# Mutating a nanobody against a ubiquinone biosynthesis O-methyltransferase

The target was a ubiquinone biosynthesis O-methyltransferase from Planctomycetota.

Target sequence, possibly a single domain: MCGAQGRHLGVVFGRPMHACPVCELLWVPRTCHPSAAAQRERYLNHQNTLDNTEYVRRFEAMIAAWEALPGVGAGRAAPPRRVLDFGCGPGDRPVLIELLRRRGCEARGYDPFFAPDADRSQPFDAVFAVETFEHFCGGIADVAETVKSVRAGGHLIVSTLFHPGSAAVTGWWYARDPTHVCFYSPRTMAWIADRFNLRLISCDDKSLCIFSV

Starting nanobody, numbered sequentially along the chain: QVQLVESGGGVVQPGRSLRLSCAASGSGYRIGQMGWYRQAPGKQRELVASIIISLGIINYADSVKGRFTISRDNSKNTMYLQMNSLKPEDTAVYYCYALAAPLDESNPFEHGIYWGQGTQVTVSS

Structure prediction before any mutation:
């Protein structure tokens, strides 16, 4: 959150919604955030398996977008590229980690609920935050955690559905999930890039952006 | 589907200019980013220039800054690369590139990378 005074938009799916006029972040006040137990229970219902062909296609497209960037390249590298799945969710074999390992990467998962002890002592060549940013109850501090995990010259790959603007948010299905507490636009991502001295190098104008650190 | 068609490549002497064009077509997709990559023989494909359309953010490779200019004609959905002061090191196949997502809300996280067929640029004495 950029610190500017937010504008109250009214109630969206039973929760007050605010908008930043500077960075275009939309958010739910901290008093309406779900408990840790409620967050954990909701995340356990998510299907994240290799049998889910939509997940596989989605993740392969995100990996391809990363591999197309300067200096990255497709295929195996020596030494293996170190990749973090930030917010990897429940389960023993998250799809994104499996796909990255099949490509020869040294992939790890971190999740505050399901994999809190992952070794992140050394920075990564790439950090993927897929369906994670909308859950950042700590706001800018949570964003900072993802950024600091990326080595200099590395990449932060973010996937989160960009909001349709303040006027359209009332009927927007993505805001219905009680664990979704903040919503981003491409302008919000440009603001984050400026705030953390990053370069916004990729943006599909719908749900995907990539920062160069 | 998004289709990209490049044109404008050719053979030129050092110090001369070329202008590449990339026409984008297709329906049901929103193009969020377009750009140019190049690949010289025996080398990896590298970014030359790109533009994030909604934000107007432009990125250039260091090797082309000040010599190359990316631009768009929104009315024709066409992207251009003006290449001035060409050097032998600029010899490569140049590929138009787009990052796009479907307008259809039934697949809200689907996105794709699209490439043109490539156009040869040769800078020779």
């Amino acid at each position: 959150m950029c610190g500017a005074q937010g504008r109250h938009l009214g109630v969206v799916f039973g929760r007050p919604m605010h908008a930043c006029p500077v960075c275009e972040l939309l958010w739910v006040p901290r008093t309406c955030h779900p408990s840790a137990a409620a967050q954990r229970e909701r995340y356990l219902n998510h299907q994240n398996t290799l049998d889910n062909t939509e997940y596989v296609r989605r993740f392969e497209a995100m990996i391809a977008a990363w591999e197309a960037l300067p200096g990255v390249g497709a295929g195996r590298a020596a030494p293996p590229r170190r990749v973090l799945d930030f917010g990897c969710g429940p389960g023993d074999r998250p799809v994104l980690i499996e796909l990255l390992r099949r490509r020869g990467c040294e992939a790890r998962g971190y999740d505050p609920f399901f994999a809190p002890d992952a070794d992140r002592s050394q920075p990564f060549d790439a950090v993927f935050a897929v369906e994670t940013f909308e859950h950042f109850c700590g706001g800018i501090a949570d964003v900072a955690e993802t950024v600091k995990s990326v080595r200099a010259g590395g990449h932060l790959i973010v996937s989160t559905l960009f909001h349709p603007g303040s006027a359209a948010v009332t009927g927007w299905w993505y805001a219905r999930d009680p664990t979704h507490v903040c919503f981003y636009s491409p302008r919000t991502m440009a603001w984050i890039a400026d705030r953390f001295n990053l370069r916004l190098i990729s943006c599909d104008d719908k749900s995907l952006c990539i920062f160069s650190v | 589907q998004v289709q990209l068609v490049e044109s404008g490549g050719g053979v030129v002497q050092p110090g001369r200019s070329l202008r590449l064009s990339c026409a984008a077509s297709g329906s049901g997709y929103r193009i969020g980013q377009m750009g140019w990559y190049r690949q010289a023989p025996g080398k990896q494909r590298e970014l030359v220039a790109s533009i994030i359309i909604s934000l107007g953010i432009i990125n250039y490779a260091d090797s082309v800054k000040g010599r190359f200019t990316i631009s768009r004609d929104n009315s024709k959905n066409t992207m251009y690369l003006q290449m001035n002061s060409l050097k032998p090191e600029d010899t490569a196949v140049y590929y138009c590139y787009a990052l796009a997502a479907p307008l259809d809300e039934s697949n809200p996280f689907e996105h794709g990378i699209y490439w043109g067929q490539g156009t040869q640029v040769t800078v020779s004495s």

Every structure and binding outcome here came from computation rather than experiment.

Round 1. The binder bearing Asn107Glu was predicted to perform like the starting design, which remained the current lead. Asn107, in the CDR3 loop, only grazed the target's Glu54 and Lys206. Glutamate still just brushed Lys206, forming no salt bridge despite their opposite charges.

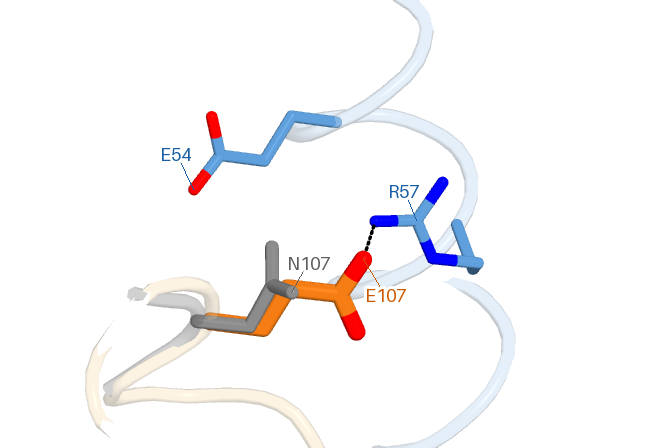
Asn107Glu, with the old side chain in gray, the new one in orange, and target residues Glu54 and Arg57 in blue. Only one of the repeated predictions is pictured each time, with dashes for its possible hydrogen bonds; the description keeps to bonds found in a majority of the models.

Round 2. Modelled binding after Arg30Lys was on par with that of the current lead, and the mutation was not kept. In CDR1, arginine lay against the target's Asp205 and formed a salt bridge with it. Lysine, also long and positively charged, did the same.

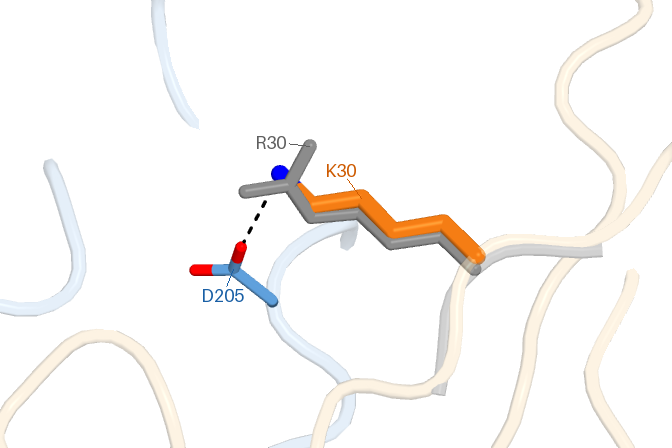
Arg30Lys beside target residue Asp205.

Round 3. Predicted affinity for the Ile52Val variant went down, so isoleucine stayed. This CDR2 residue had rested against Leu200, Ser202 and Cys203 on a target strand. Valine, one carbon smaller, reached only Cys203, suggesting that the extra reach helped cover the strand.

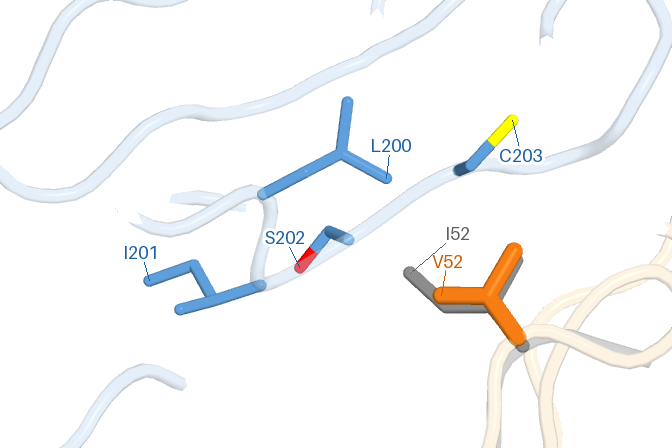
Ile52Val with target residues Leu200, Ile201, Ser202 and Cys203.

Round 4. The binder carrying Asn59Asp matched the current lead in the predictions and was set aside. Asn59 in CDR2 leaned on the target's Arg199, and aspartate turned that contact into a salt bridge, while the binder's Ile52 lost touch with target Ser202. Pairing charges means partly stripping them of water, which may explain why the bridge brought no net gain.

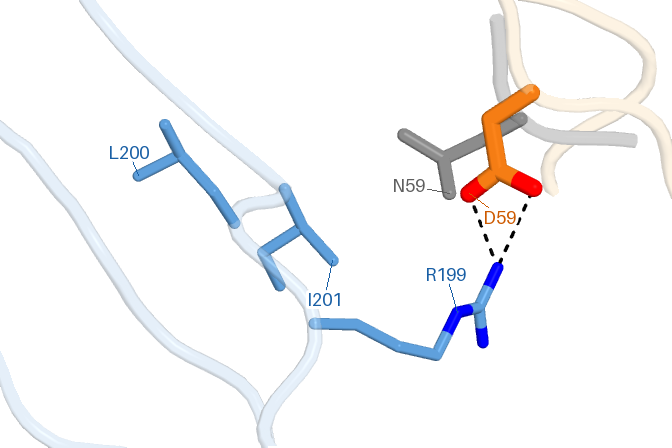
Asn59Asp with target residues Arg199, Leu200 and Ile201.

Round 5. Computed binding after Gly112Ala was level with that of the current lead, so glycine was retained. Neither residue at this CDR3 position made lasting contact with the target. A salt bridge appeared between the binder's Glu110 and the target's Arg57, without evident benefit.

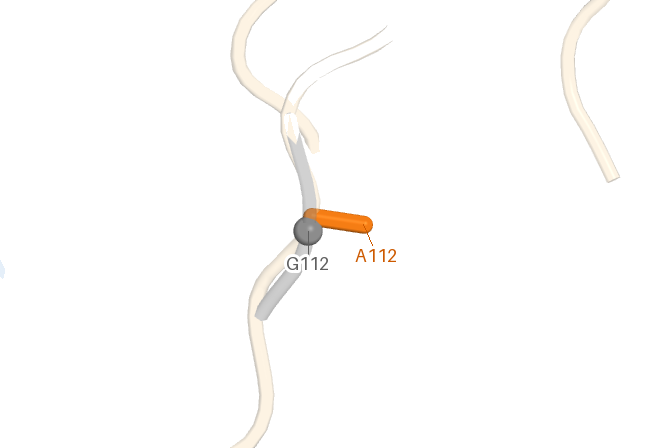
Gly112Ala, with no target residue near enough to draw.

Round 6. Predicted affinity for the Arg30His variant stayed about the same, and the current lead was unchanged. Histidine still sat against the target's Asp205, with a hydrogen bond replacing the salt bridge. Since histidine is mostly neutral, a positive charge seemed dispensable here.

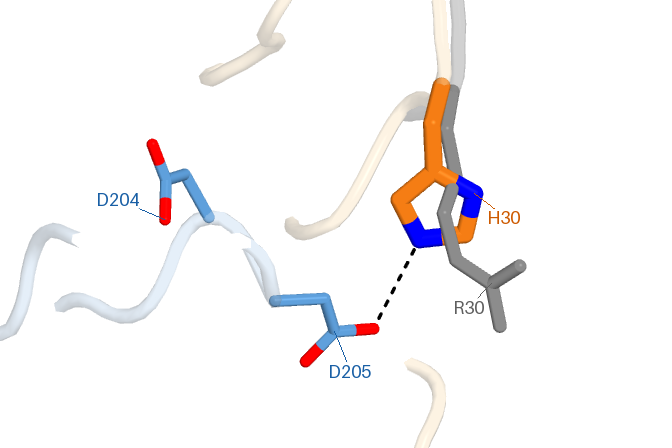
Arg30His with target residues Asp204 and Asp205.

Round 7. The binder bearing Ala101Arg was predicted to underperform the current lead by a wide margin and was dropped. Ala101 in CDR3 nestled against the target's Lys206. Arginine kept that contact but brought a bulky, positive side chain close to the positive lysine, so crowding and repulsion were both plausible causes. A new contact between the binder's Asn59 and target Ile201 did not compensate.

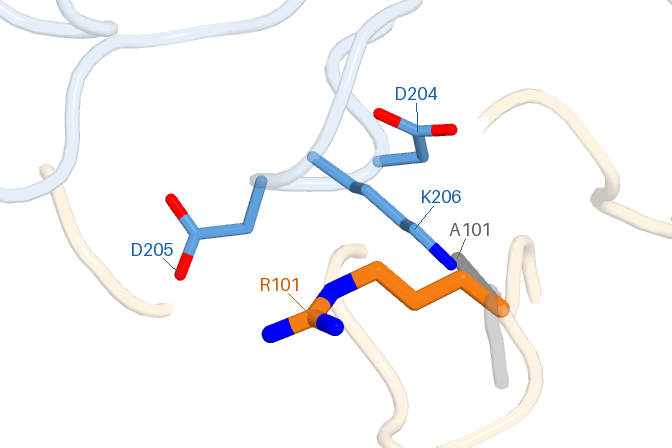
Ala101Arg with target residues Asp204, Asp205 and Lys206.

Round 8. Modelled binding after Asn107Lys was better than that of the current lead, and this variant took its place. Where asparagine had skimmed the target's Glu54 and Lys206, the new residue hydrogen-bonded to Lys206 through its own backbone. Any amino acid has that backbone, so the contacts did not fully explain why lysine helped when glutamate had not. Its charge may have suited the nearby Glu54, or it may have shifted the loop.

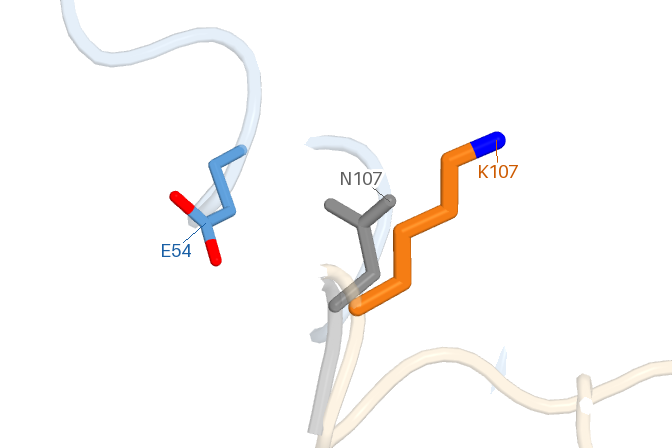
Asn107Lys with target residue Glu54.

Round 9. Predicted affinity for the Phe109Glu variant fell steeply, and the mutation was discarded. The CDR3 phenylalanine had lodged among the target's Arg58, Glu131, Leu161, Tyr174 and Ser207. Glutamate gave up all of these, forming a salt bridge with target Arg57 while sitting near the like-charged Glu54. Elsewhere, the binder's Gln33 and His111 gained contacts, but its Asn59, Leu99 and Pro102 lost some. The ring was probably an anchor whose removal unsettled the wider interface.

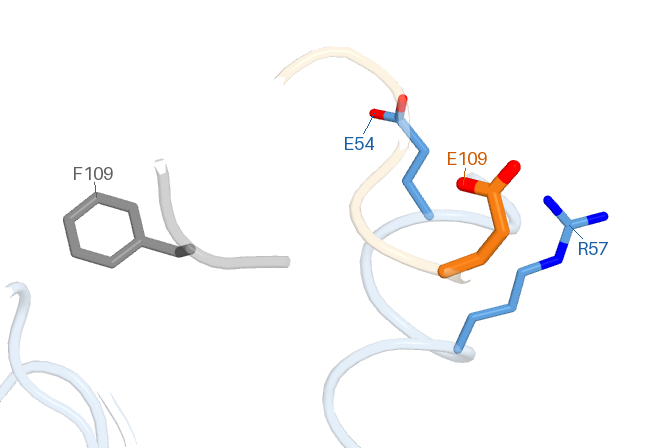
Phe109Glu with target residues Glu54 and Arg57, the old binder overlaid on the new pose.

Round 10. The binder carrying Ala101Thr trailed the current lead in the predictions, so alanine stayed. Threonine touched the target's Asp204 as well as Lys206. However, the binder's Lys107 lost its backbone hydrogen bond to Lys206, and its Asn59 came away from target Arg199. With both a neutral and a charged replacement faring poorly, room at position 101 appeared limited.

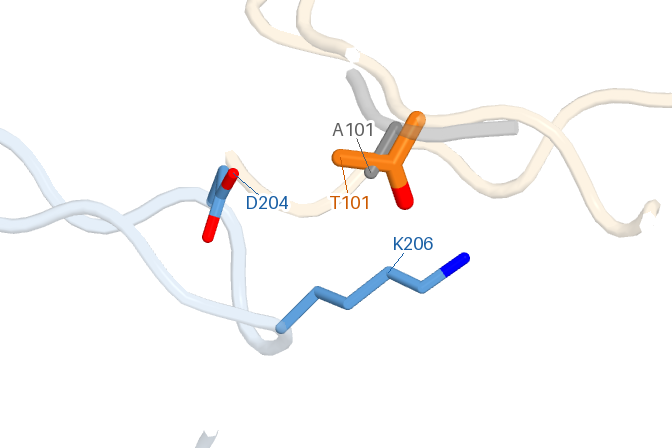
Ala101Thr with target residues Asp204 and Lys206.

Round 11. Computed binding after Gln33Tyr was worse than that of the current lead, and glutamine was kept. From CDR1, it had hydrogen-bonded to the backbone of the target's Ile201 and Cys203 while lying against Ser202. Tyrosine preserved only the Ser202 contact. The binder's Tyr97 also picked up target Ala68, while its Leu99 lost Cys203. Glutamine's amide can both donate and accept hydrogen bonds, which likely suited this strand better than a large ring did.

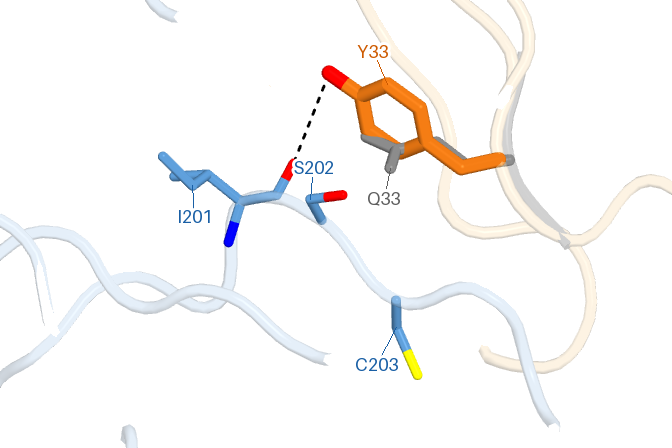
Gln33Tyr with target residues Ile201, Ser202 and Cys203.

Round 12. Predicted affinity for the Pro102Ser variant went up, making Pro102Ser/Asn107Lys the current lead. Proline and serine at this CDR3 position both used their backbone to hydrogen-bond with the target's Lys206, and the bond from the binder's Lys107 to that residue disappeared. The contacts therefore did not explain the gain. Removing proline's rigid ring may have let the loop settle more comfortably.

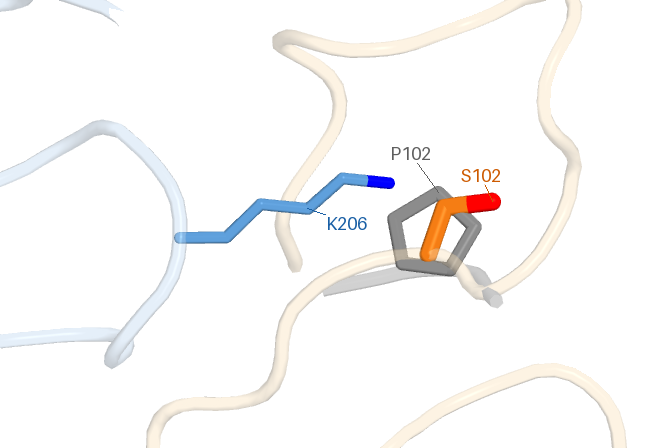
Pro102Ser beside target residue Lys206.

Round 13. The binder bearing His111Phe was predicted to outperform the current lead, and the mutation was carried forward. His111 in CDR3 had touched the target's Ala61, Met62 and Leu208 and hydrogen-bonded to the backbone of Ala61. Phenylalanine gave up the bond, kept those neighbours and also reached Ala65 and Asp204, although the binder's framework Tyr37 lost contact with target Pro70. This patch between a helix and a strand was largely hydrophobic, so a bigger, nonpolar ring probably filled it better.

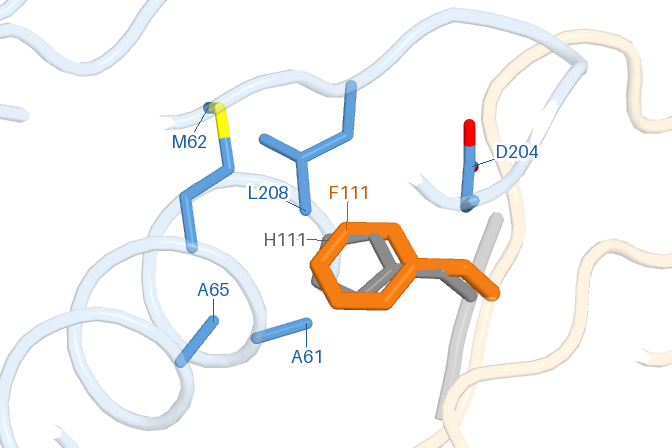
His111Phe with target residues Ala61, Met62, Ala65, Asp204 and Leu208.

Round 14. Modelled binding after Arg30Asn was comparable to that of the current lead, so arginine remained. By now it made both a salt bridge to the target's Asp205 and a hydrogen bond to that residue's backbone. Asparagine made only glancing contact with Asp204 and Asp205, suggesting that arginine's bonds contributed little overall.

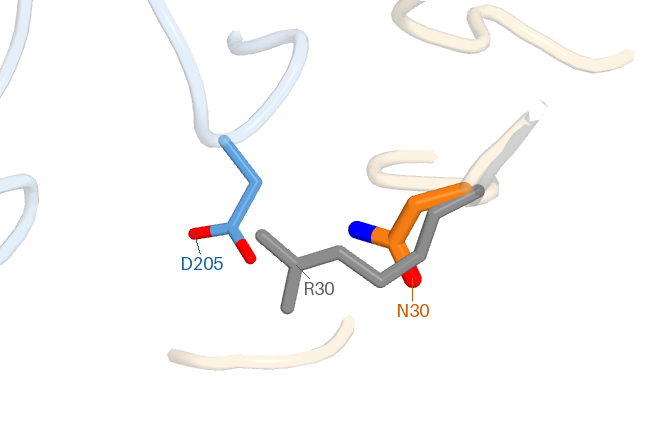
Arg30Asn with target residue Asp205.

Round 15. Predicted affinity for the Leu55Phe variant went down, and leucine was retained. In CDR2, it had rested on Pro186 and Arg187 of a target helix. Phenylalanine held only Pro186, though the binder's Ile57 gained contact with target Leu200. A flat ring may have fitted this surface less well than a branched side chain.

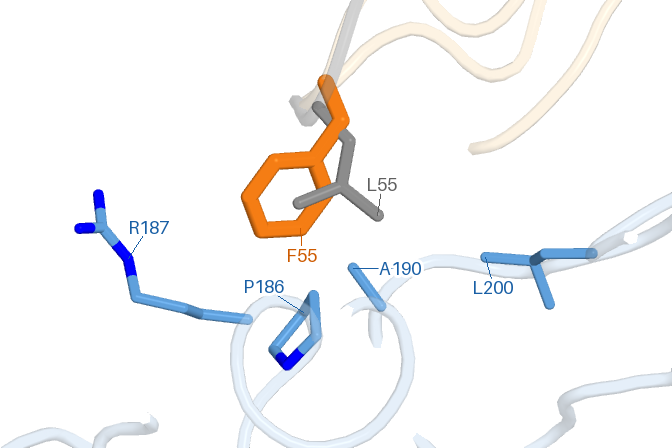
Leu55Phe with target residues Pro186, Arg187, Ala190 and Leu200.

The best design overall was Pro102Ser/Asn107Lys/His111Phe, with every change in CDR3. It was predicted to bind far better than the starting nanobody, and its interface was modelled with confidence.

Final sequence: QVQLVESGGGVVQPGRSLRLSCAASGSGYRIGQMGWYRQAPGKQRELVASIIISLGIINYADSVKGRFTISRDNSKNTMYLQMNSLKPEDTAVYYCYALAASLDESKPFEFGIYWGQGTQVTVSS

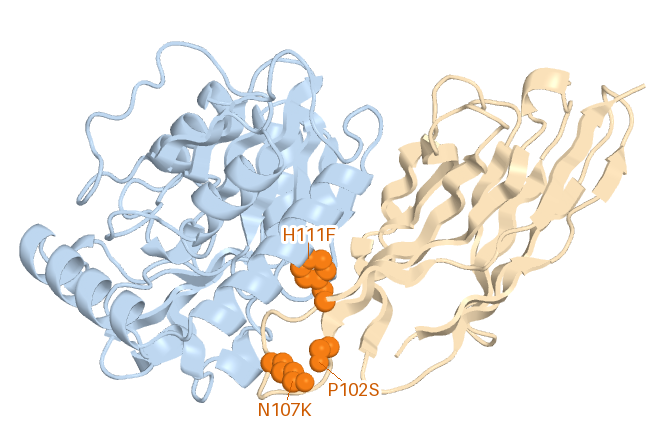
The whole final complex, with the target in pale blue, the binder in pale orange and the Pro102Ser/Asn107Lys/His111Phe side chains as orange spheres.

Against this target, the predictions favored a pair of aromatic anchors in the binder's CDR3: Phe109 in the pocket around target Leu161 and Tyr174, and Phe111 against target Ala61, Met62, Ala65 and Leu208. Along the target strand from Leu200 to Cys203, they favored a binder glutamine at 33 to hydrogen-bond with the backbone and an isoleucine at 52 to cover the surface, with leucine at 55 on the neighbouring helix. Near target Lys206, the preferred binder residues were a small alanine at 101, serine at 102 and lysine at 107, though the reasons for the last two were uncertain. The binder's Tyr37, Leu47, Ser54, Leu99, Pro108 and Ile113 also lined the interface but were never varied.

The predictions most strongly disfavored glutamate at binder position 109 and arginine at 101. They also went against threonine at 101, a shorter side chain at 52, and the aromatic rings tried at 33 and 55. Position 30 tolerated every polar replacement tried, and extra salt bridges from binder positions 59 and 110 brought no predicted gain, suggesting that a close fit mattered more here than additional charge pairs.